# Designing a minibinder for a putative pre-16S rRNA nuclease

The target is a putative pre-16S rRNA nuclease from Flavobacteriales.

Target sequence: MPEIIGIDFGLKRTGIAISDTNQIIASPLTTIDSSNLIEYLSALIQKHGITEIVLGFPSKLNGGESHITQNVLLLKEALEKNFLTAKVFLQDERFTSKIAAQTISKIGTNKQKKDKGLVDQISATVILQDFLNGKKS

Starting binder sequence: ESLKEILKKLLISNGIDPEKAEKMIKTFQKYTDDVFGPDAFEIILKIIMTRILKKREGMSEEEIEKLLQ

The two are predicted to dock like this:
Amino acid sequence: MPEIIGIDFGLKRTGIAISDTNQIIASPLTTIDSSNLIEYLSALIQKHGITEIVLGFPSKLNGGESHITQNVLLLKEALEKNFLTAKVFLQDERFTSKIAAQTISKIGTNKQKKDKGLVDQISATVILQDFLNGKKS
Amino acid sequence: ESLKEILKKLLISNGIDPEKAEKMIKTFQKYTDDVFGPDAFEIILKIIMTRILKKREGMSEEEIEKLLQ
């Protein structure tokens, strides 16, 4: 099976994770400037034969504010239009950044605590891992 | 027992043959080490295994902490 890509989209930075070819374990891959996302995904999809992309989605706690949610929905549509061979799934991310930050705070080195890219990549990895866990029962 | 050994047993119990399980763990470690260096490997591994054990095995957070300490 091809790997699955997980994405934690932000306005400035986007965390990217990738699964193994058995689609069981999510691994961190990179953090990129969000302006480069489509170009980066194009190369990654082609290289790995990707058919599934998981996009983090804050499904319930945007109390009346929907423009972040709309940006994610617009991104989903853009990805589907740009990558006809890939299906894009939304995965609940409400608590993933909190978990990542709490983990780094408890057990990270001083260098790791200062690395904002580490939080983004842990967040993307957890988003993907939760999708993988829900996909296989 | 190391975290990698626990993960390998988890993969085997889920029907992955031992040789494939070892390759999957090596690939995960390579990606994680390439991104963060080896110092972050156990942090990332604990996070991922916690999600797997909770969702797939139904373990409590307390049970997971004891297992992965």

Every structure and binding effect described here is predicted by computation, not measured.

1. What happens when the binder's Leu11 changes to Lys and its Ile44 to Leu? The variant is strongly disfavored by the calculation. Leu11, in helix 1, normally rests against target Ile24 and Ile25, and Ile44, in helix 3, against target Ile122. The variant cannot be placed reliably on the target. A charge beside two isoleucines is a plausible cause, though the mutations are not tested separately.

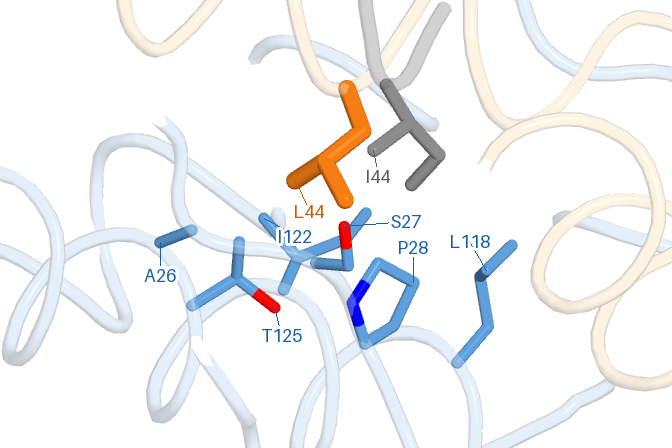
Ile44 to Leu, laid onto the earlier pose near target Pro28, Leu118 and Ile122, with the old side chain gray, the new one orange and target residues blue. In every panel, a dashed line is a polar contact in that particular model; some don't hold up in repeat predictions, and the text doesn't count them.

2. How does the binder fare with Ile16 to Val and Arg51 to His? It is predicted to bind much more weakly, and its position becomes uncertain. Loop residue Ile16 originally touches target Ile24. Arg51, in helix 3, lies against target Val126, forms a salt bridge with Asp130 and hydrogen-bonds to the Asn133 backbone. Histidine, shorter and mostly neutral, probably cannot do all three jobs.

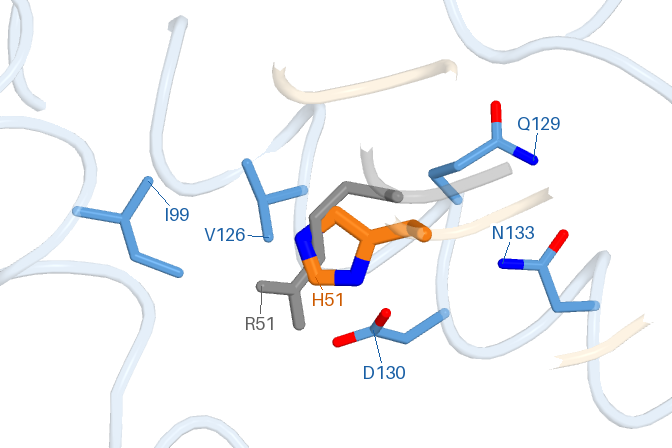
Arg51 to His near target Val126, Asp130 and Asn133.

3. What follows from Phe28 to Leu and Tyr31 to Phe, both in helix 2? The calculation strongly disfavors the pair and finds no dependable binding arrangement. In the running best, Phe28 covers target Ile25, Ala26 and Ser27, while Tyr31 meets target Ile18, Ser27 and Leu29. Losing a ring, a hydroxyl or both may spoil the fit along this strand surface.

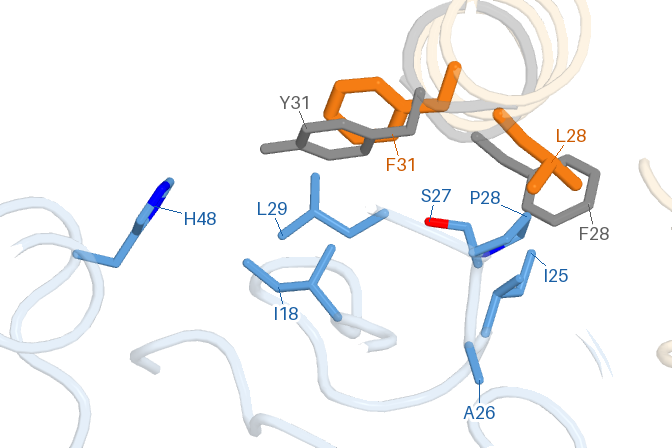
Phe28 to Leu and Tyr31 to Phe beside target Ile18 and Ile25 through Leu29.

4. How does Tyr31 to Val with Asp39 to Leu compare? Predicted binding is weaker. Val31 gives up the tyrosine's contacts and only grazes target Pro28. Leu39, in helix 3, reaches target Thr109, whereas the aspartate has no lasting partner. That gain apparently fails to offset the surface left uncovered by the small valine.

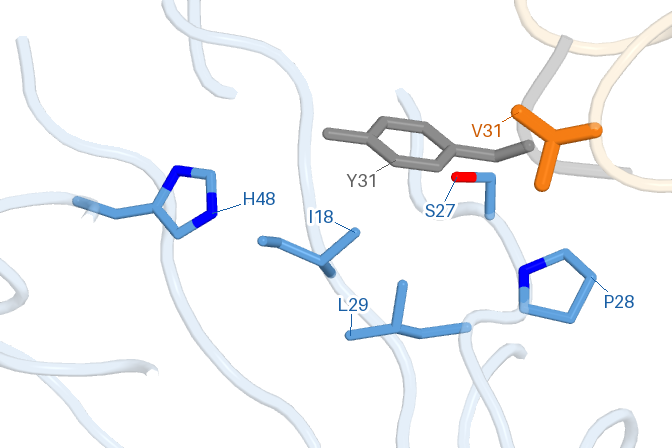
Tyr31 to Val near target Ile18, Ser27, Pro28 and Leu29.

5. What is the effect of Leu7 to Ile and Ile16 to Phe? This variant is disfavored by the calculation. Position 7, in helix 1, still touches target Ile25, and Phe16 adds target Asp20 and Asn22 to its contact with Ile24. These contacts do not explain the decline, and they show that touching more of the target need not help.

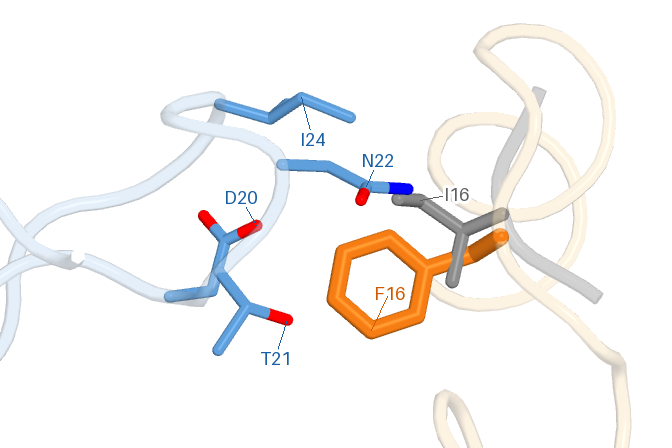
Ile16 to Phe near target Asp20, Asn22 and Ile24, with the old binder laid onto the new pose.

6. What if Tyr31 to Phe accompanies Ile43 to Pro? Much weaker binding is predicted, with no trustworthy model of the complex. Ile43 normally sits in helix 3 against target Ile107. Proline lacks the backbone hydrogen that helical bonding needs and may distort this helix, although removal of the Tyr31 hydroxyl could also contribute.

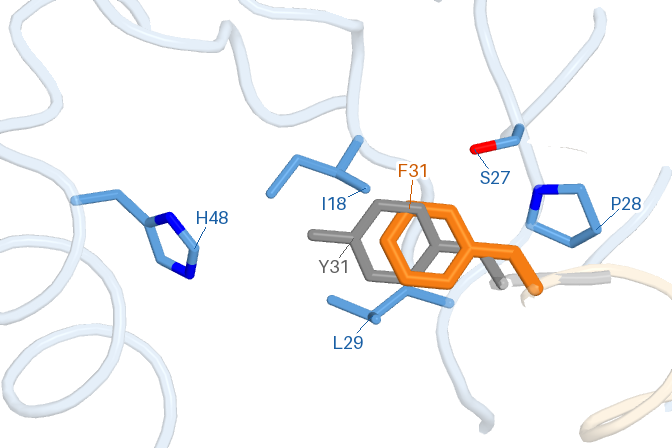
Tyr31 to Phe near target Ile18, Ser27, Leu29 and His48.

7. How do Val35 to Ala and Ile47 to Leu affect the binder? It is predicted to bind more tightly, and this variant becomes the running best. In helix 2, Val35 only brushes target Pro28, Leu29 and Gln121, whereas Ala35 settles against Pro28. In helix 3, Leu47 keeps target Thr103 and adds Val126. Both mutations replace beta-branched residues with better helix formers, so packing and helix stability may each benefit.

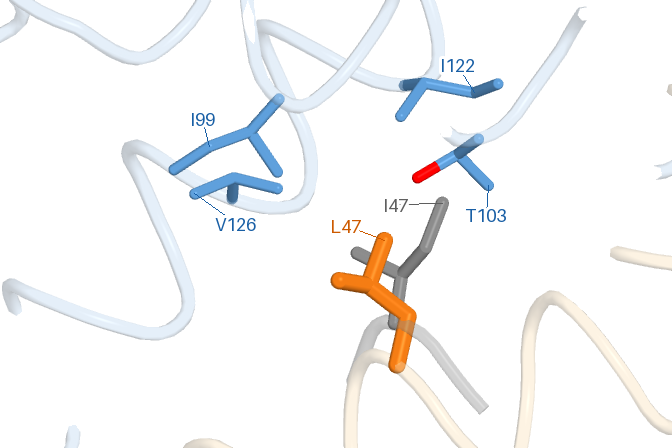
Ile47 to Leu near target Thr103 and Val126.

8. What comes of Ile43 to Met and Leu47 to Asn? The pair is heavily disfavored by the calculation, which cannot settle where the binder sits. In the running best, Ile43 lies against target Lys106 and Ile107, and Leu47 against target Thr103 and Val126. Burying a polar amide beside that valine is probably costly, though the methionine may share the blame.

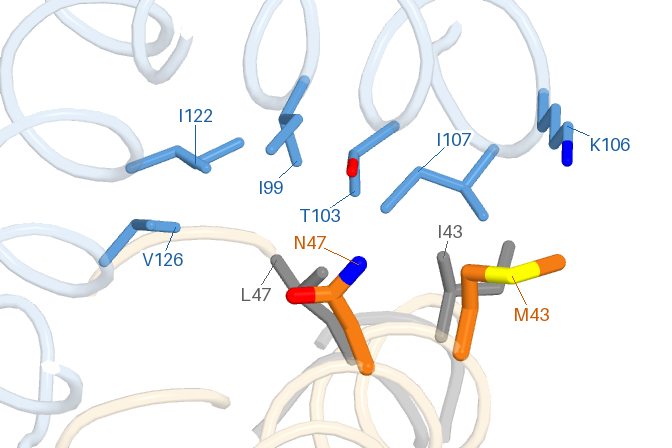
Ile43 to Met and Leu47 to Asn near target Thr103, Lys106, Ile107 and Val126.

9. Where do Ile16 to Leu and Arg56 to Glu lead? The variant is predicted to bind far more weakly. Position 16 keeps target Asn22 but loses Ile24. Arg56, in helix 3, hydrogen-bonds to the backbone of target Leu132 and leans on Asn133, while Glu56 merely skims Asn133 and Lys136. Glutamate cannot donate that hydrogen bond, which may account for part of the loss.

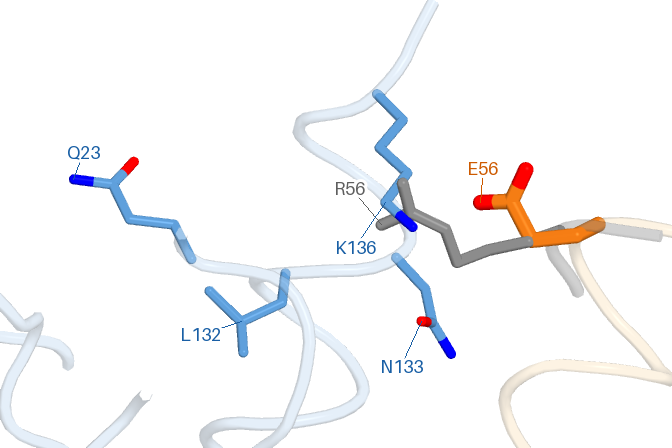
Arg56 to Glu near target Leu132, Asn133 and Lys136.

10. What happens with Asp39 to Glu and Ile44 to Met? The calculation favors the pair, and both enter the running best. Glu39 makes glancing contact with target Ile107 and Gln112, while Met44 retains target Ile107 and Ile122. Binder Thr32 gains target Pro28, and binder Phe36 gains target Ile107 but loses a backbone hydrogen bond to Gln112. Binder Leu47 loses target Thr103. The longer, flexible side chains may let the helices settle better overall.

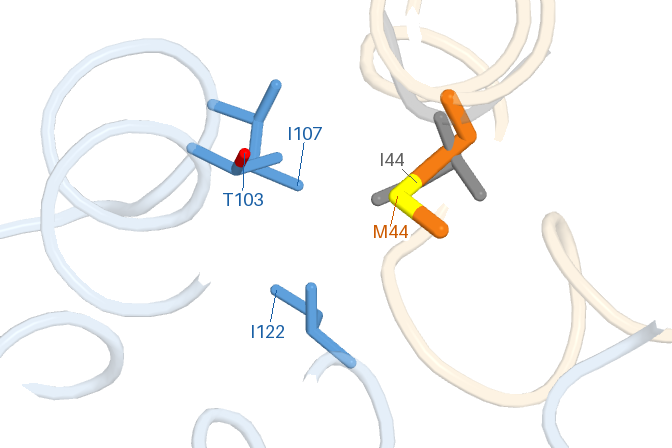
Ile44 to Met near target Thr103, Ile107 and Ile122.

11. How does the binder respond to Phe28 to Tyr and Arg56 to Lys? Predicted binding weakens greatly. Tyr28 still covers target Ile25, Ala26 and Ser27, and Lys56 still meets target Asn133, but binder Leu11 slips off target Ile25. So modest a change hardly explains the result, although the added hydroxyl might be awkward to bury.

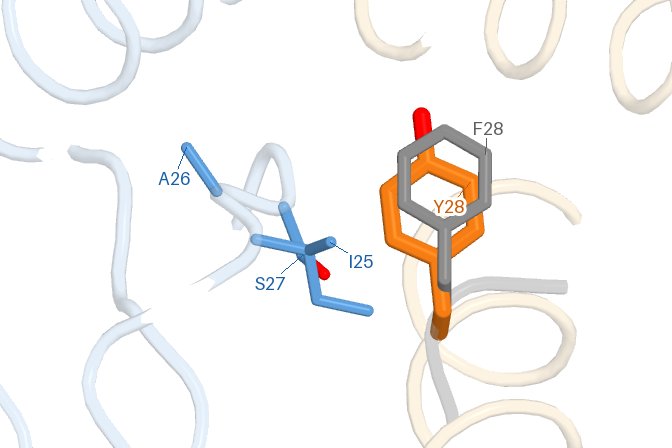
Phe28 to Tyr beside target Ile25, Ala26 and Ser27.

12. What about Phe28 to Leu with Glu39 to Phe? The variant is strongly disfavored by the calculation. Leu28 loses target Ala26, and Phe39 finds no stable partner. Elsewhere, binder Met44 trades target Ile122 for Pro28, which binder Thr32 leaves. Binder Leu7 regains target Ile25 and binder Phe36 its backbone hydrogen bond, without rescuing the variant. Both Leu28 variants fare badly, suggesting that the flat ring suits this surface.

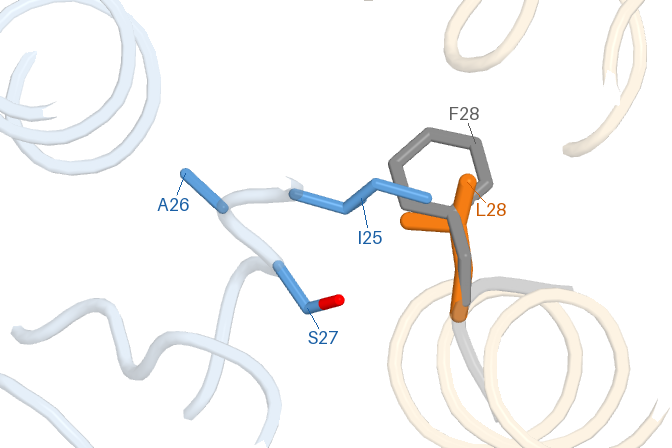
Phe28 to Leu beside target Ile25, Ala26 and Ser27.

13. What do Leu11 to Phe and Lys55 to Arg bring? The binder is predicted to bind more weakly. Phe11 keeps target Ile24 and Ile25, and Arg55, in helix 3, keeps target Asn133. Although binder Phe36 recovers its backbone hydrogen bond, binder Met24 loses target Ile25 and binder Leu47 loses target Val126. The bulkier residues may nudge other parts of the binder away.

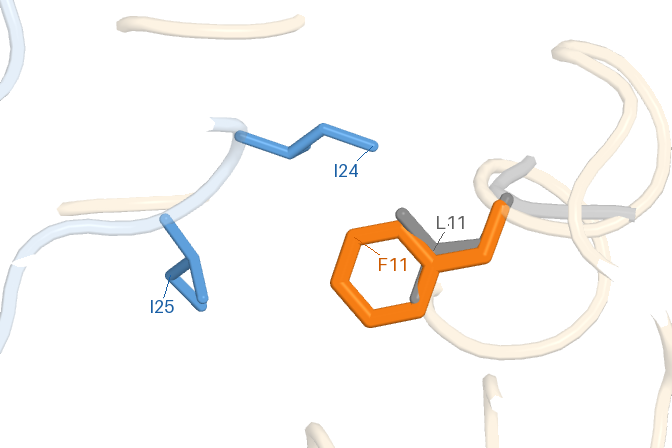
Leu11 to Phe beside target Ile24 and Ile25.

14. How do Tyr31 to Trp and Arg56 to Phe turn out? The calculation disfavors them by a wide margin. Trp31 holds target Ile18 and Ser27 but loses Leu29, while Phe56 adds target Lys136 to Asn133. Binder Thr32 leaves target Pro28, and binder Phe36 exchanges target Ile104 and Ile107 for the Gln112 hydrogen bond. The large indole may shift helix 2, though losing the arginine could also matter.

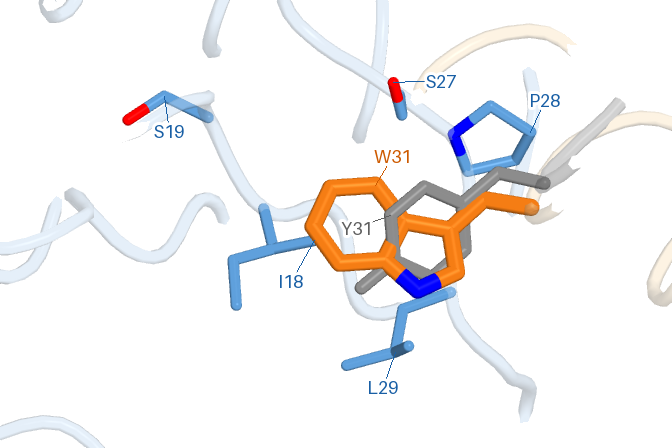
Tyr31 to Trp near target Ile18, Ser27 and Leu29.

15. What results from Glu39 to Asp and Ala40 to Phe? Predicted binding is about the same, and neither mutation is kept. Asp39 only brushes target Ile107. In helix 3, Ala40 touches that isoleucine, and Phe40 extends to target Ile104, Gly108 and Gln112. However, among other shifts, binder Phe36 loses target Ile104 and Ile107, so the new ring seems largely to take over surface already covered.

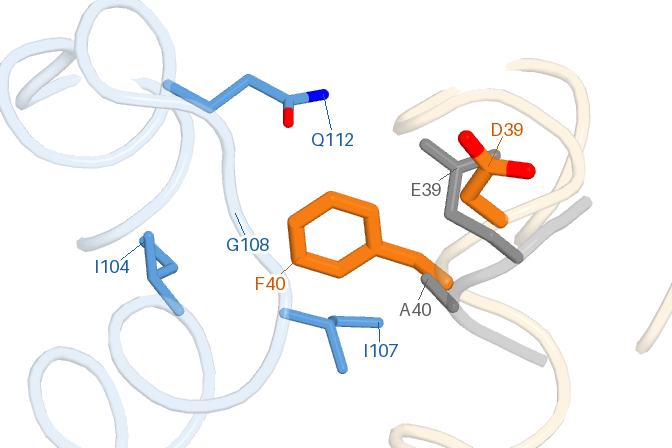
Ala40 to Phe and Glu39 to Asp near target Ile104, Ile107, Gly108 and Gln112.

16. What is the outcome of Leu47 to Gly and Lys55 to Glu? Far weaker binding is predicted, and no reliable placement emerges. Glycine removes the side chain that meets target Val126 and tends to loosen helices. Glutamate reverses the charge beside target Asn133. Either mutation could unsettle helix 3 on the target.

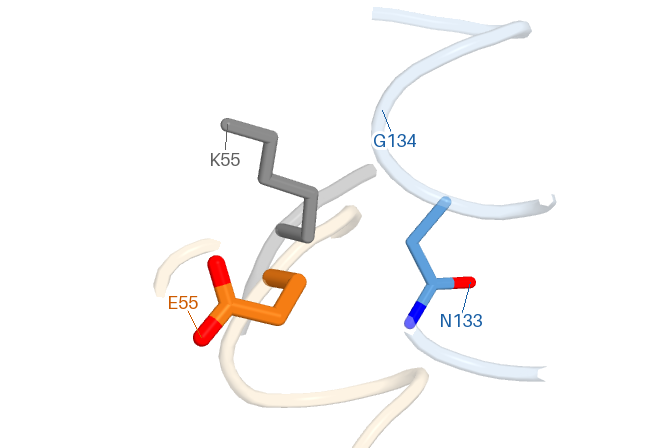
Lys55 to Glu near target Asn133 and Gly134.

17. How does Tyr31 to Leu with Arg56 to Lys compare? The calculation finds little difference, so the running best stands. Leu31 keeps target Ser27 but loses Ile18 and Leu29, while Lys56 stays on target Asn133. Binder Leu7 gains target Ile25, and binder Phe36 loses target Ile104 and Ile107. Since Lys56 is tolerated here, Tyr28 becomes the likelier cause of the decline in variant 11.

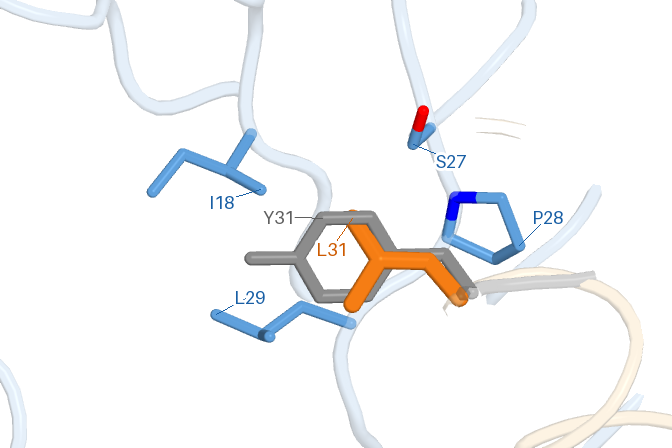
Tyr31 to Leu near target Ile18, Ser27 and Leu29.

18. What follows from Phe36 to Leu and Lys55 to Ala? The variant is predicted to bind more tightly and becomes the running best. Leu36, in helix 2, keeps target Pro28, Leu118 and Ile122, trading Ile104 and Ile107 for Gln121 and a backbone hydrogen bond to Gln112. Ala55 still touches target Asn133, though binder Arg56 no longer rests against it. Binder Leu7 gains target Ile25, binder Glu39 closes on target Gln112, and binder Met44 moves from target Ile107 to Thr125. The smaller side chains may together allow closer seating.

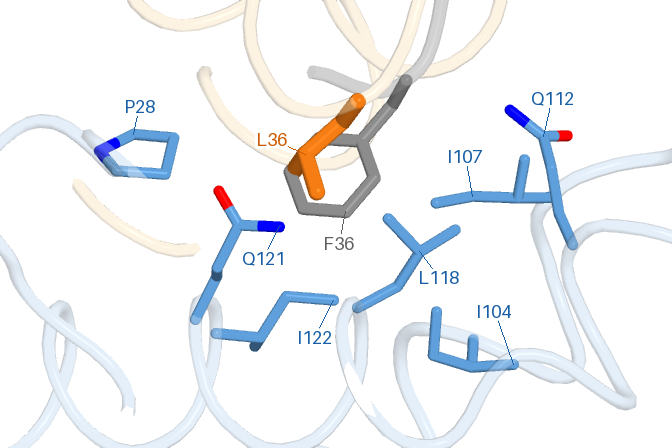
Phe36 to Leu near target Pro28, Gln112, Leu118, Gln121 and Ile122.

19. What happens with Leu11 to Phe and Leu36 to Ile? The pair is disfavored by the calculation. Ile36 loses target Gln121 while keeping the leucine's other contacts. Phe11 still meets target Ile24 and Ile25, but binder Leu7 and Met24 both lose that Ile25 contact. Met24 does the same in variant 13, suggesting that the ring crowds its neighbors.

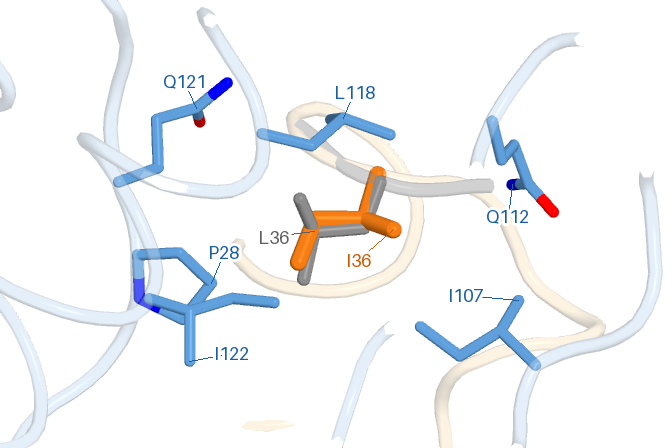
Leu36 to Ile near target Pro28, Leu118, Gln121 and Ile122.

The best design overall is variant 18, which is predicted to bind much more tightly than the starting binder, with a confidently modelled interface. It carries Val35 to Ala, Phe36 to Leu, Asp39 to Glu, Ile44 to Met, Ile47 to Leu and Lys55 to Ala.

Final binder sequence: ESLKEILKKLLISNGIDPEKAEKMIKTFQKYTDDALGPEAFEIMLKLIMTRILKAREGMSEEEIEKLLQ

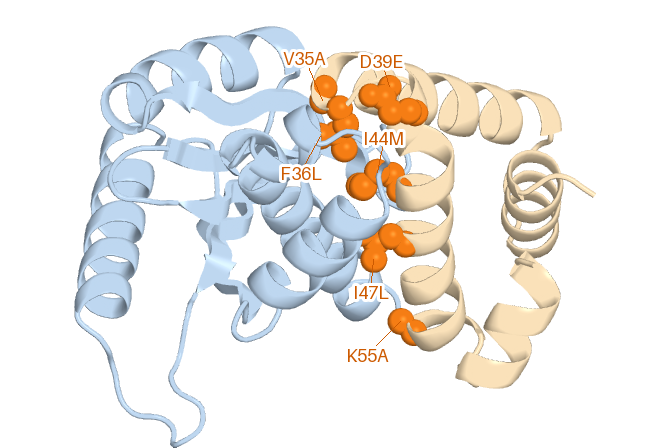
The final complex, with the target pale blue, the binder pale orange and side chains that differ from the start as orange spheres.

Against this target, the predictions favor nonpolar side chains of well-matched size. Binder Leu7, Leu11, Ile16 and Met24 gather around target Ile24 and Ile25. Along the adjoining target strand, the binder does best with phenylalanine at 28 and tyrosine, or possibly leucine, at 31. Compact Ala35 and Leu36 meet target Pro28, while binder Leu36, Ile43, Met44 and Leu47 cover the patch formed by target Ile107, Leu118, Ile122 and Val126.

The favored polar contacts come from long side chains: binder Glu39 reaches target Gln112, binder Arg51 pairs with target Asp130, and binder Arg56 hydrogen-bonds to target Leu132 and Asn133. Lysine appears acceptable at binder position 56, and alanine suffices at 55.

Because mutations come in pairs, single-position lessons remain inferences. The predictions argue against binders with charge or extra bulk at 11, replacements for Ile16, Phe28 or Arg51, valine, phenylalanine or tryptophan at 31, a polar residue at 47, glutamate or phenylalanine at 56, and proline or glycine on the binding face of helix 3.